# A minibinder against the pyocin activator PrtN

Our target is the pyocin activator protein PrtN from Moraxellaceae, in a sequence that may cover just one domain. The site lies near its N-terminus, mostly on a helix and the loops at either end.

Here is the target: MNSLNSEFTLYSMLTMRYQAPVVQLEIILKDYFPHMNKQSANKRASRQDLPFPVFKSDNSQKSPYLVDLKEFSIYLYKQSQISAKDWRSLHE

And here is our starting minibinder, 94 residues long: SEKEMRAKIEKVAKKIAKQVIKLIKEGLSIEEAFRSFLDEAASGRSPSITKALADVNWSEFSDGDLHSIVLLAFELVGKEYGDKEFLAFVKANQ

Computed backbone of the complex, before any changes:
């Protein structure tokens, strides 16, 4: 019964908030990284230099970067364990 | 108001718990049922789950409200099956 944990609680919250298993990077950035500008974020995404994985549905340059909420929940969980203060700062 | 929002949280948590209980009655463990519910809800692949939650306005809930919905749904299912270990986990996260 202990496999249900804070990571799963975060994933559950994220899926309820976004009503999808995959969310455009822009939406995640607006909600969780409000100080990161879009141009810098897209540049980091193209180099896989964000602290969580991103992908595109196809190879088009115009296609938005996407975030798998299972992967994002893992990132958020790790951040909450490393620095609850930093996590709260991103949300306040 | 806080009372009005709490009532909405409870209503949604009860809807979720009802769907999860259906999955448990089909033979899934509590953990499997919650994971299956989330996967099916997120993908839109279950017409019955989609219909059950169709009237829910997810955008009116803060992250704290969503956290309360999840934990209350866990509590409702845990109480239904008398699972003391699961309920102890829920209490530790409130």
């Amino acid at each position: 019964m202990n496999s249900l944990n804070s990571e799963f609680t975060l994933y559950s919250m994220l899926t309820m908030r976004y009503q999808a298993p995959v969310v455009q990077l822009e939406i995640i950035l607006k909600d969780y990284f409000p100080h990161m500008n879009k141009q810098s974020a897209n540049k980091r995404a193209s180099r896989q230099d964000l602290p969580f994985p991103v992908f595109k549905s196809d190879n088009s340059q115009k296609s938005p970067y996407l975030v798998d909420l299972k992967e994002f929940s893992i990132y958020l969980y790790k951040q909450s364990q490393i620095s609850a203060k930093d996590w709260r700062s991103l949300h306040e | 108001s806080e009372k009005e929002m709490r009532a909405k949280i409870e209503k949604v948590a009860k809807k979720i718990a009802k769907q999860v209980i259906k999955l448990i009655k089909e033979g899934l463990s509590i953990e499997e049922a919650f994971r299956s519910f989330l996967d099916e809800a997120a993908s839109g692949r279950s017409p019955s789950i989609t219909k059950a939650l169709a009237d829910v306005n997810w955008s009116e809930f803060s992250d704290g409200d969503l956290h309360s919905i999840v934990l209350l749904a866990f509590e409702l299912v845990g109480k239904e099956y008398g699972d003391k270990e699961f309920l102890a986990f829920v209490k530790a996260n409130q």

The target helix presents Phe8, Tyr11, Met13, Met16 and Arg17, which the binder meets mainly with helices 2 and 4. Binder helix 5 lies against the target's N-terminal loop, around Leu4.

Nothing here is measured: the structures are predicted, and each change in binding reflects how a model rates the variant's interface. Every swap is made in the binder, starting from the best design so far, which we call the current lead.

## Helices 2 and 4 and their surroundings

We begin with Ser43→Trp + Asp83→Trp, in helix 2 and a loop respectively. Neither original residue keeps a consistent contact with the target. The variant ranks lower than the start, and the model cannot place it reliably. Two bulky rings may disturb the binder's shape or approach, but the contacts offer no explanation.

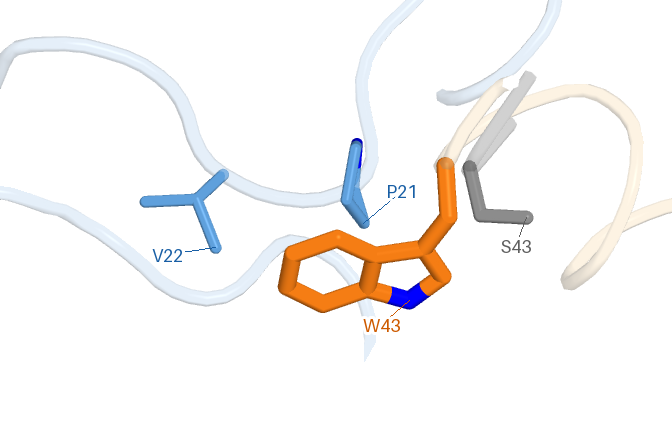
Ser43→Trp, with the old side chain in gray, the new one in orange, and target Pro21 and Val22 in blue. Only one of the repeated predictions is pictured each time, with dashes for its possible hydrogen bonds; only those that persist from model to model count as bonds in the text.

Now consider Leu66→Ala in helix 4, where the leucine rests against target Met13 and Arg17. Predicted affinity decreases, and no dependable bound arrangement emerges. Alanine is probably too short to fill the space against the methionine and the arginine's hydrocarbon stem.

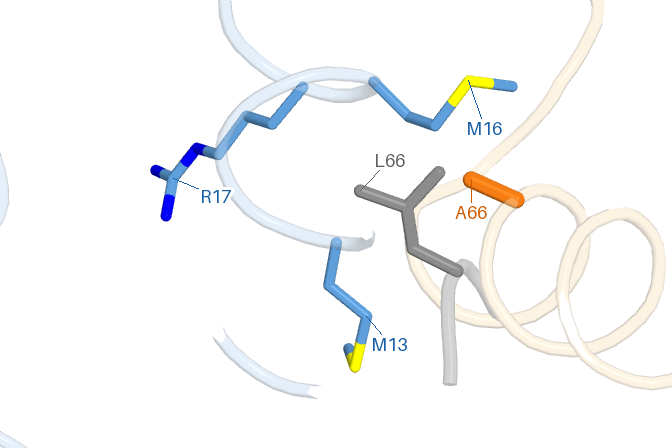
Leu66→Ala beside target Met13, Met16 and Arg17.

In Glu31→Tyr + Asp83→Val, the helix 2 glutamate being replaced hydrogen-bonds to target Ser3 and touches Leu4, while the aspartate has no regular partner on the target. This design is less likely to bind, by the model, and its placement is uncertain. Either swap could be responsible, though both variants that replace binder Asp83 lose ground, so its loop may prefer a polar residue.

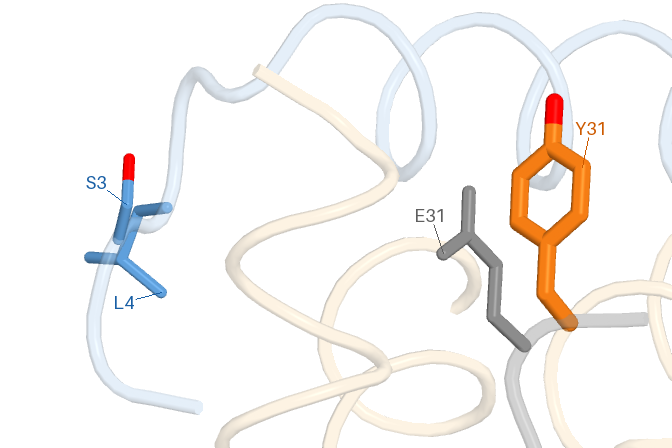
Glu31→Tyr next to target Ser3 and Leu4.

## Around the target's N-terminal loop

Over in helix 5, Phe86→Tyr adds a hydroxyl to a ring that leans on target Leu4. The ranking hardly moves, so the start remains the current lead. Tyrosine meets the same leucine, and its hydroxyl seems to contribute little.

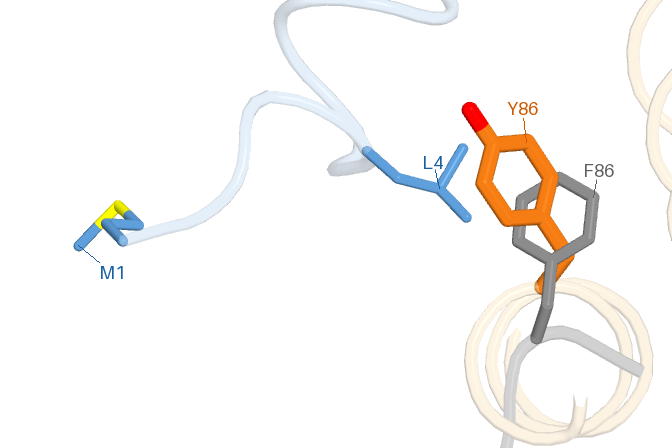
Phe86→Tyr with target Met1 and Leu4.

Phe86→Leu exchanges that same ring against target Leu4 for a branched aliphatic side chain. The result is a large predicted gain, and this becomes the current lead. Leu86 still touches target Leu4, which binder Phe34 now reaches and binder Phe89 leaves; binder Asn93 also loses its hydrogen bond to target Ser6. A smaller residue plausibly lets the target's leucine settle closer to helix 2.

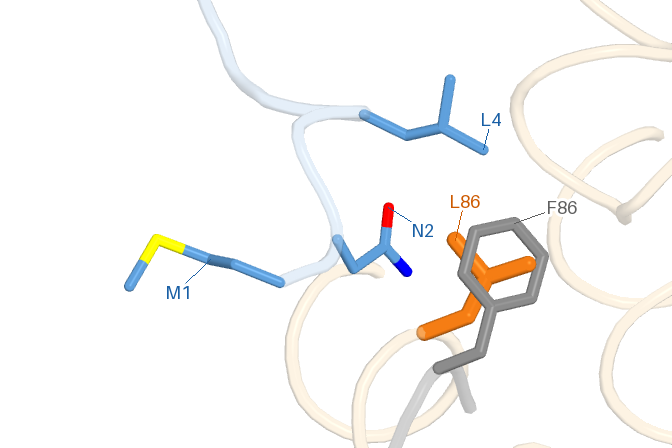
Phe86→Leu near target Met1, Asn2 and Leu4.

With Leu86 carried forward, Glu31→Val removes a carboxylate that hydrogen-bonds to both the backbone and side chain of target Ser3, from a residue also touching Leu4. Predicted affinity stays about level. Valine keeps only the Leu4 contact, and binder Arg35 comes near the like-charged target Lys70. Those hydrogen bonds appear dispensable here, but the current lead keeps its glutamate.

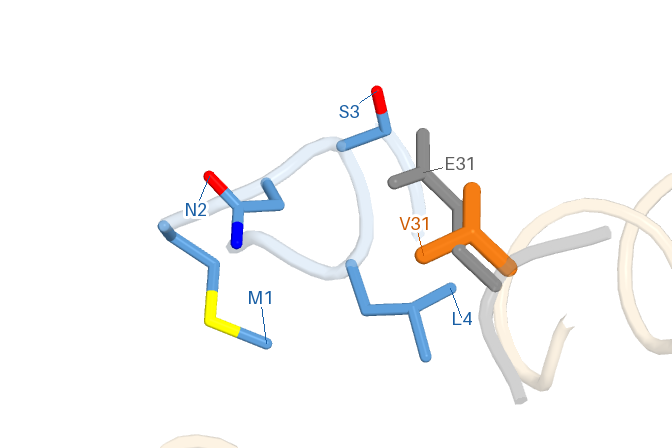
Glu31→Val alongside target Met1, Asn2, Ser3 and Leu4.

## The target helix and its flanks

Leu38→Ser + Glu85→Asp shortens two side chains. In helix 2, the leucine covers target Phe8, Tyr11, Ser12 and Thr15; in helix 5, the glutamate touches target Asn2. The pair ranks about even with the current lead and is set aside. Ser38 still meets target Phe8 and Tyr11 and hydrogen-bonds to Ser12, while Asp85 shifts to target Met1. Binder Asp39 gains a salt bridge to target Lys70, and binder Ala42 reaches target Thr15. These additions may offset the lost hydrophobic surface.

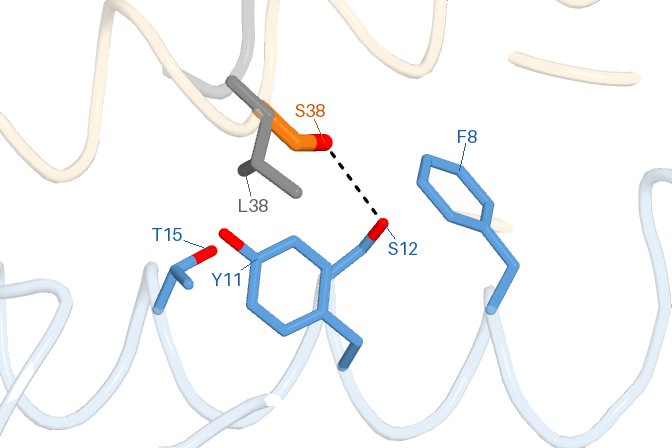
Leu38→Ser facing target Phe8, Tyr11, Ser12 and Thr15.

Arg35→Trp + Asp39→Tyr puts two aromatics on helix 2, where the arginine lies against target Phe8 and the aspartate only grazes Tyr11. We get a predicted loss. Trp35 spreads over target Ser3, Phe8, Tyr11 and Lys70, hydrogen-bonding to Ser3, but Tyr39 finds no lasting partner and binder Ala42 leaves target Ala20. The added bulk may displace the helix, despite tryptophan's wider reach.

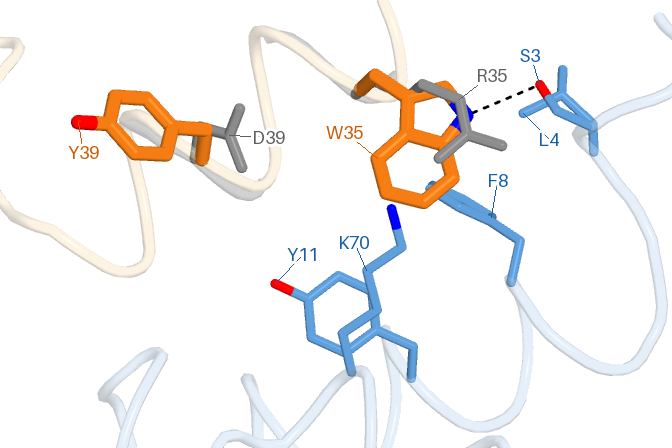
Arg35→Trp + Asp39→Tyr among target Ser3, Leu4, Phe8, Tyr11 and Lys70.

Trp58→Phe + Phe74→Glu alters a loop tryptophan lying on target Met16 and Gln19, and a helix 4 phenylalanine lying on target Leu4 and Phe8. This variant is expected to be a much weaker binder, and the model settles on no convincing complex. Placing a charge against hydrophobic residues is probably costly, although shrinking the tryptophan could matter too.

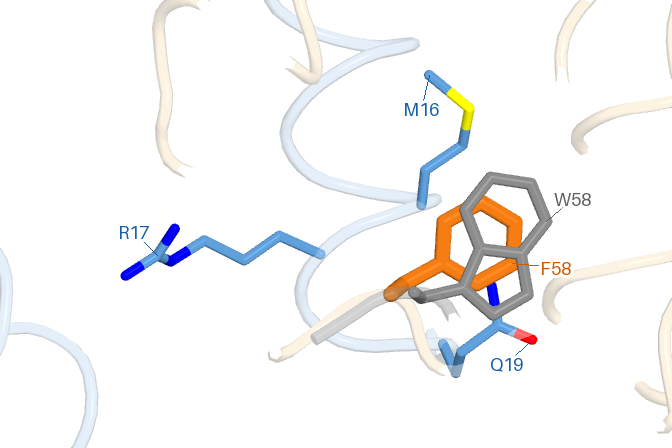
Trp58→Phe beside target Met16, Arg17 and Gln19.

Back in helix 5, Leu86→Thr makes a neighbour of target Leu4 smaller and more polar. The prediction is essentially unchanged, and leucine stays. Threonine holds the Leu4 contact, binder Phe89 regains it, and binder Arg35 approaches target Lys70. Compactness seems to matter more here than leucine's exact shape.

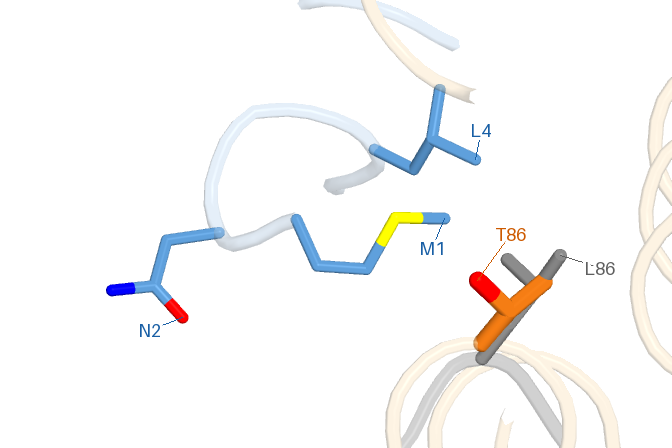
Leu86→Thr with target Met1, Asn2 and Leu4.

## Helix 4, opposite target Met13 and Arg17

Asp63→Met replaces a salt bridge partner of target Arg17 with a flexible, uncharged side chain. Predicted affinity increases, and Met63 joins Leu86 in the current lead. The methionine lies along both Met13 and Arg17 of the target. Covering that nonpolar surface may be worth more than an ion pair competing with water.

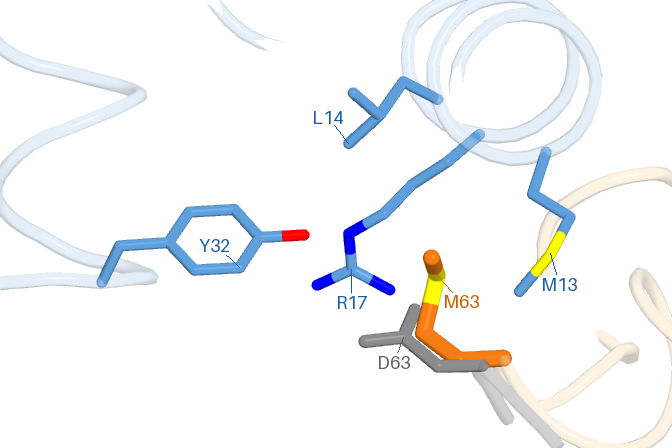
Asp63→Met near target Met13, Leu14, Arg17 and Tyr32.

Met63→Glu + Phe74→Ile changes that methionine on target Met13 and Arg17, together with the ring on target Phe8. The variant ranks far lower. Yet Glu63 keeps both contacts, forms a salt bridge with Arg17 and hydrogen-bonds to target Tyr32, while Ile74 still meets Phe8. Elsewhere, binder His67 leaves target Met13, binder Phe89 reaches target Thr9, and binder Asn93 hydrogen-bonds to target Ser6. These contacts do not explain the drop; the added charge, the missing ring or both could be responsible.

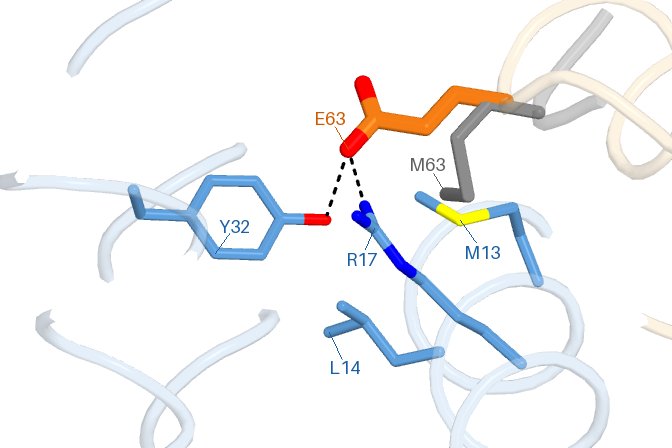
Met63→Glu with target Met13, Leu14, Arg17 and Tyr32.

## Helices 2 and 5, from target Phe8 to Asn2

Arg35→His + Leu38→Ile changes two helix 2 residues that touch target Phe8, with the leucine also covering Tyr11, Ser12 and Thr15. By the model, this design is more likely to bind, and both swaps enter the current lead. His35 keeps Phe8 and hydrogen-bonds to the backbone and side chain of target Ser3. Ile38 gives up only Thr15, which binder Ala42 takes in place of target Ala20. Histidine may help anchor the target's loop while reducing positive charge near target Lys70, but we cannot divide the credit between the swaps.

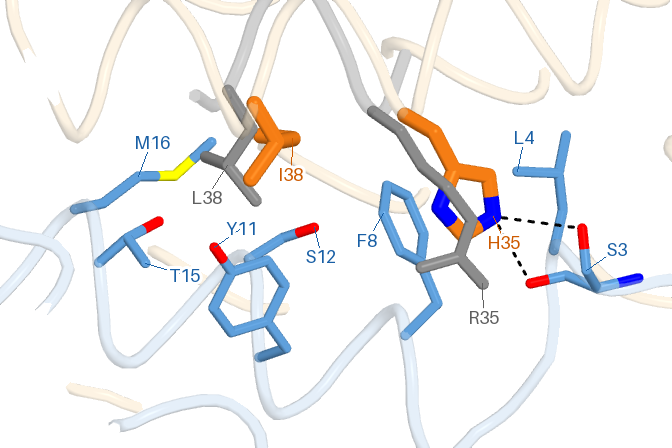
Arg35→His + Leu38→Ile amid target Ser3, Leu4, Phe8, Tyr11, Ser12, Thr15 and Met16.

Ile38→Phe brings a ring to the position facing target Phe8, Tyr11 and Ser12. There is no clear predicted gain or loss, so isoleucine remains. Phenylalanine trades target Tyr11 for Met16, and binder Phe74 loses touch with target Leu4. This position apparently accommodates several shapes.

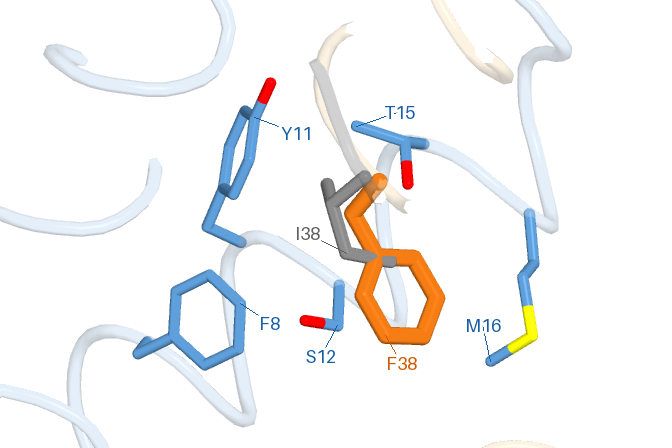
Ile38→Phe opposite target Phe8, Tyr11, Ser12, Thr15 and Met16.

In helix 5, Leu86→Tyr puts an aromatic where leucine meets target Leu4. Predicted affinity decreases. Tyrosine still touches Leu4, joined by binder Phe89, but binder Glu85 parts from target Asn2 and Phe89 from target Ser6. Like the original phenylalanine, this ring may crowd the target's loop.

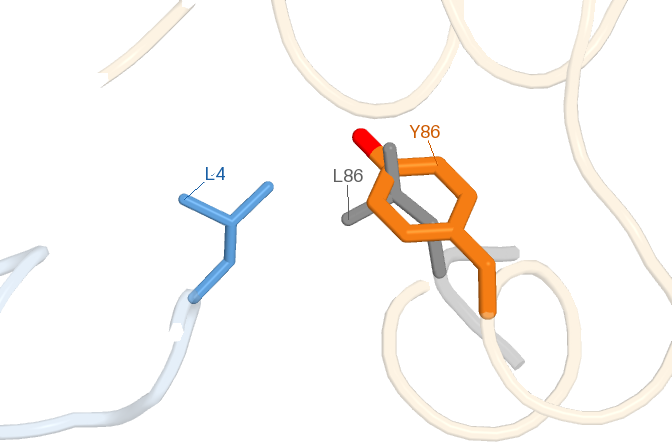
Leu86→Tyr against target Leu4.

Next door, Glu85→Met removes the charge from a residue resting on target Asn2. It ranks about the same, and the current lead stands. Methionine makes the same contact, which suggests that charge matters little at this edge.

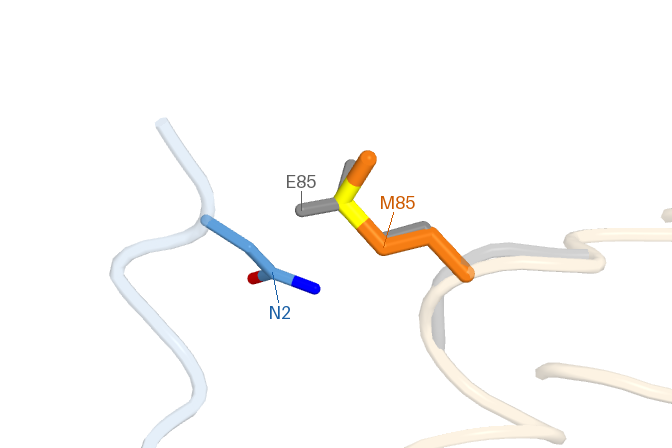
Glu85→Met beside target Asn2.

## The whole interface

The best design overall carries Arg35→His + Leu38→Ile + Asp63→Met + Phe86→Leu. It ranks far higher than the start, with a confidently predicted interface.

Its sequence is: SEKEMRAKIEKVAKKIAKQVIKLIKEGLSIEEAFHSFIDEAASGRSPSITKALADVNWSEFSMGDLHSIVLLAFELVGKEYGDKELLAFVKANQ

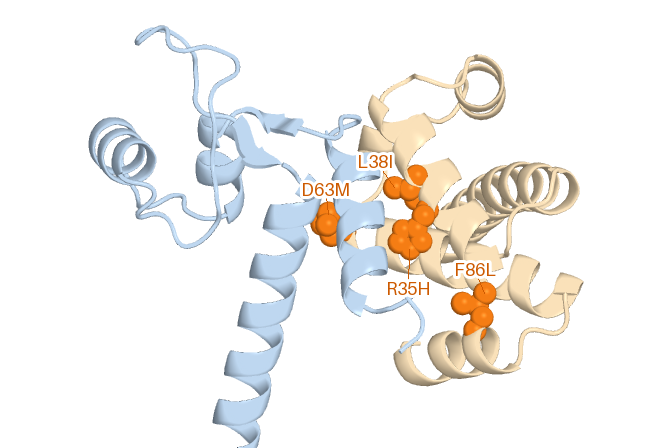
The final complex, with the target in pale blue, the binder in pale orange, and side chains that differ from the start as orange spheres.

So what does this target want from a binder? The predictions favor hydrophobic cover along its helix and room for its Leu4. The clearest preferences come from single swaps: a compact residue such as leucine or threonine at binder position 86, and, against target Met13 and Arg17, methionine over aspartate at 63 and leucine over alanine at 66.

Paired swaps give less certain guidance. They favor binder His35 with Ile38, near target Ser3 and Phe8, and keeping binder Trp58 on target Met16 and binder Phe74 on target Phe8. Binder positions 38 and 85 look tolerant, and 31 accepts valine.

The predictions argue against an aromatic ring at binder position 86 and, more tentatively, against paired bulky aromatics at 35 and 39 or hydrophobic replacements for Asp83. Above all, they favor side chains that fit the target's nonpolar surface over simply adding salt bridges or hydrogen bonds.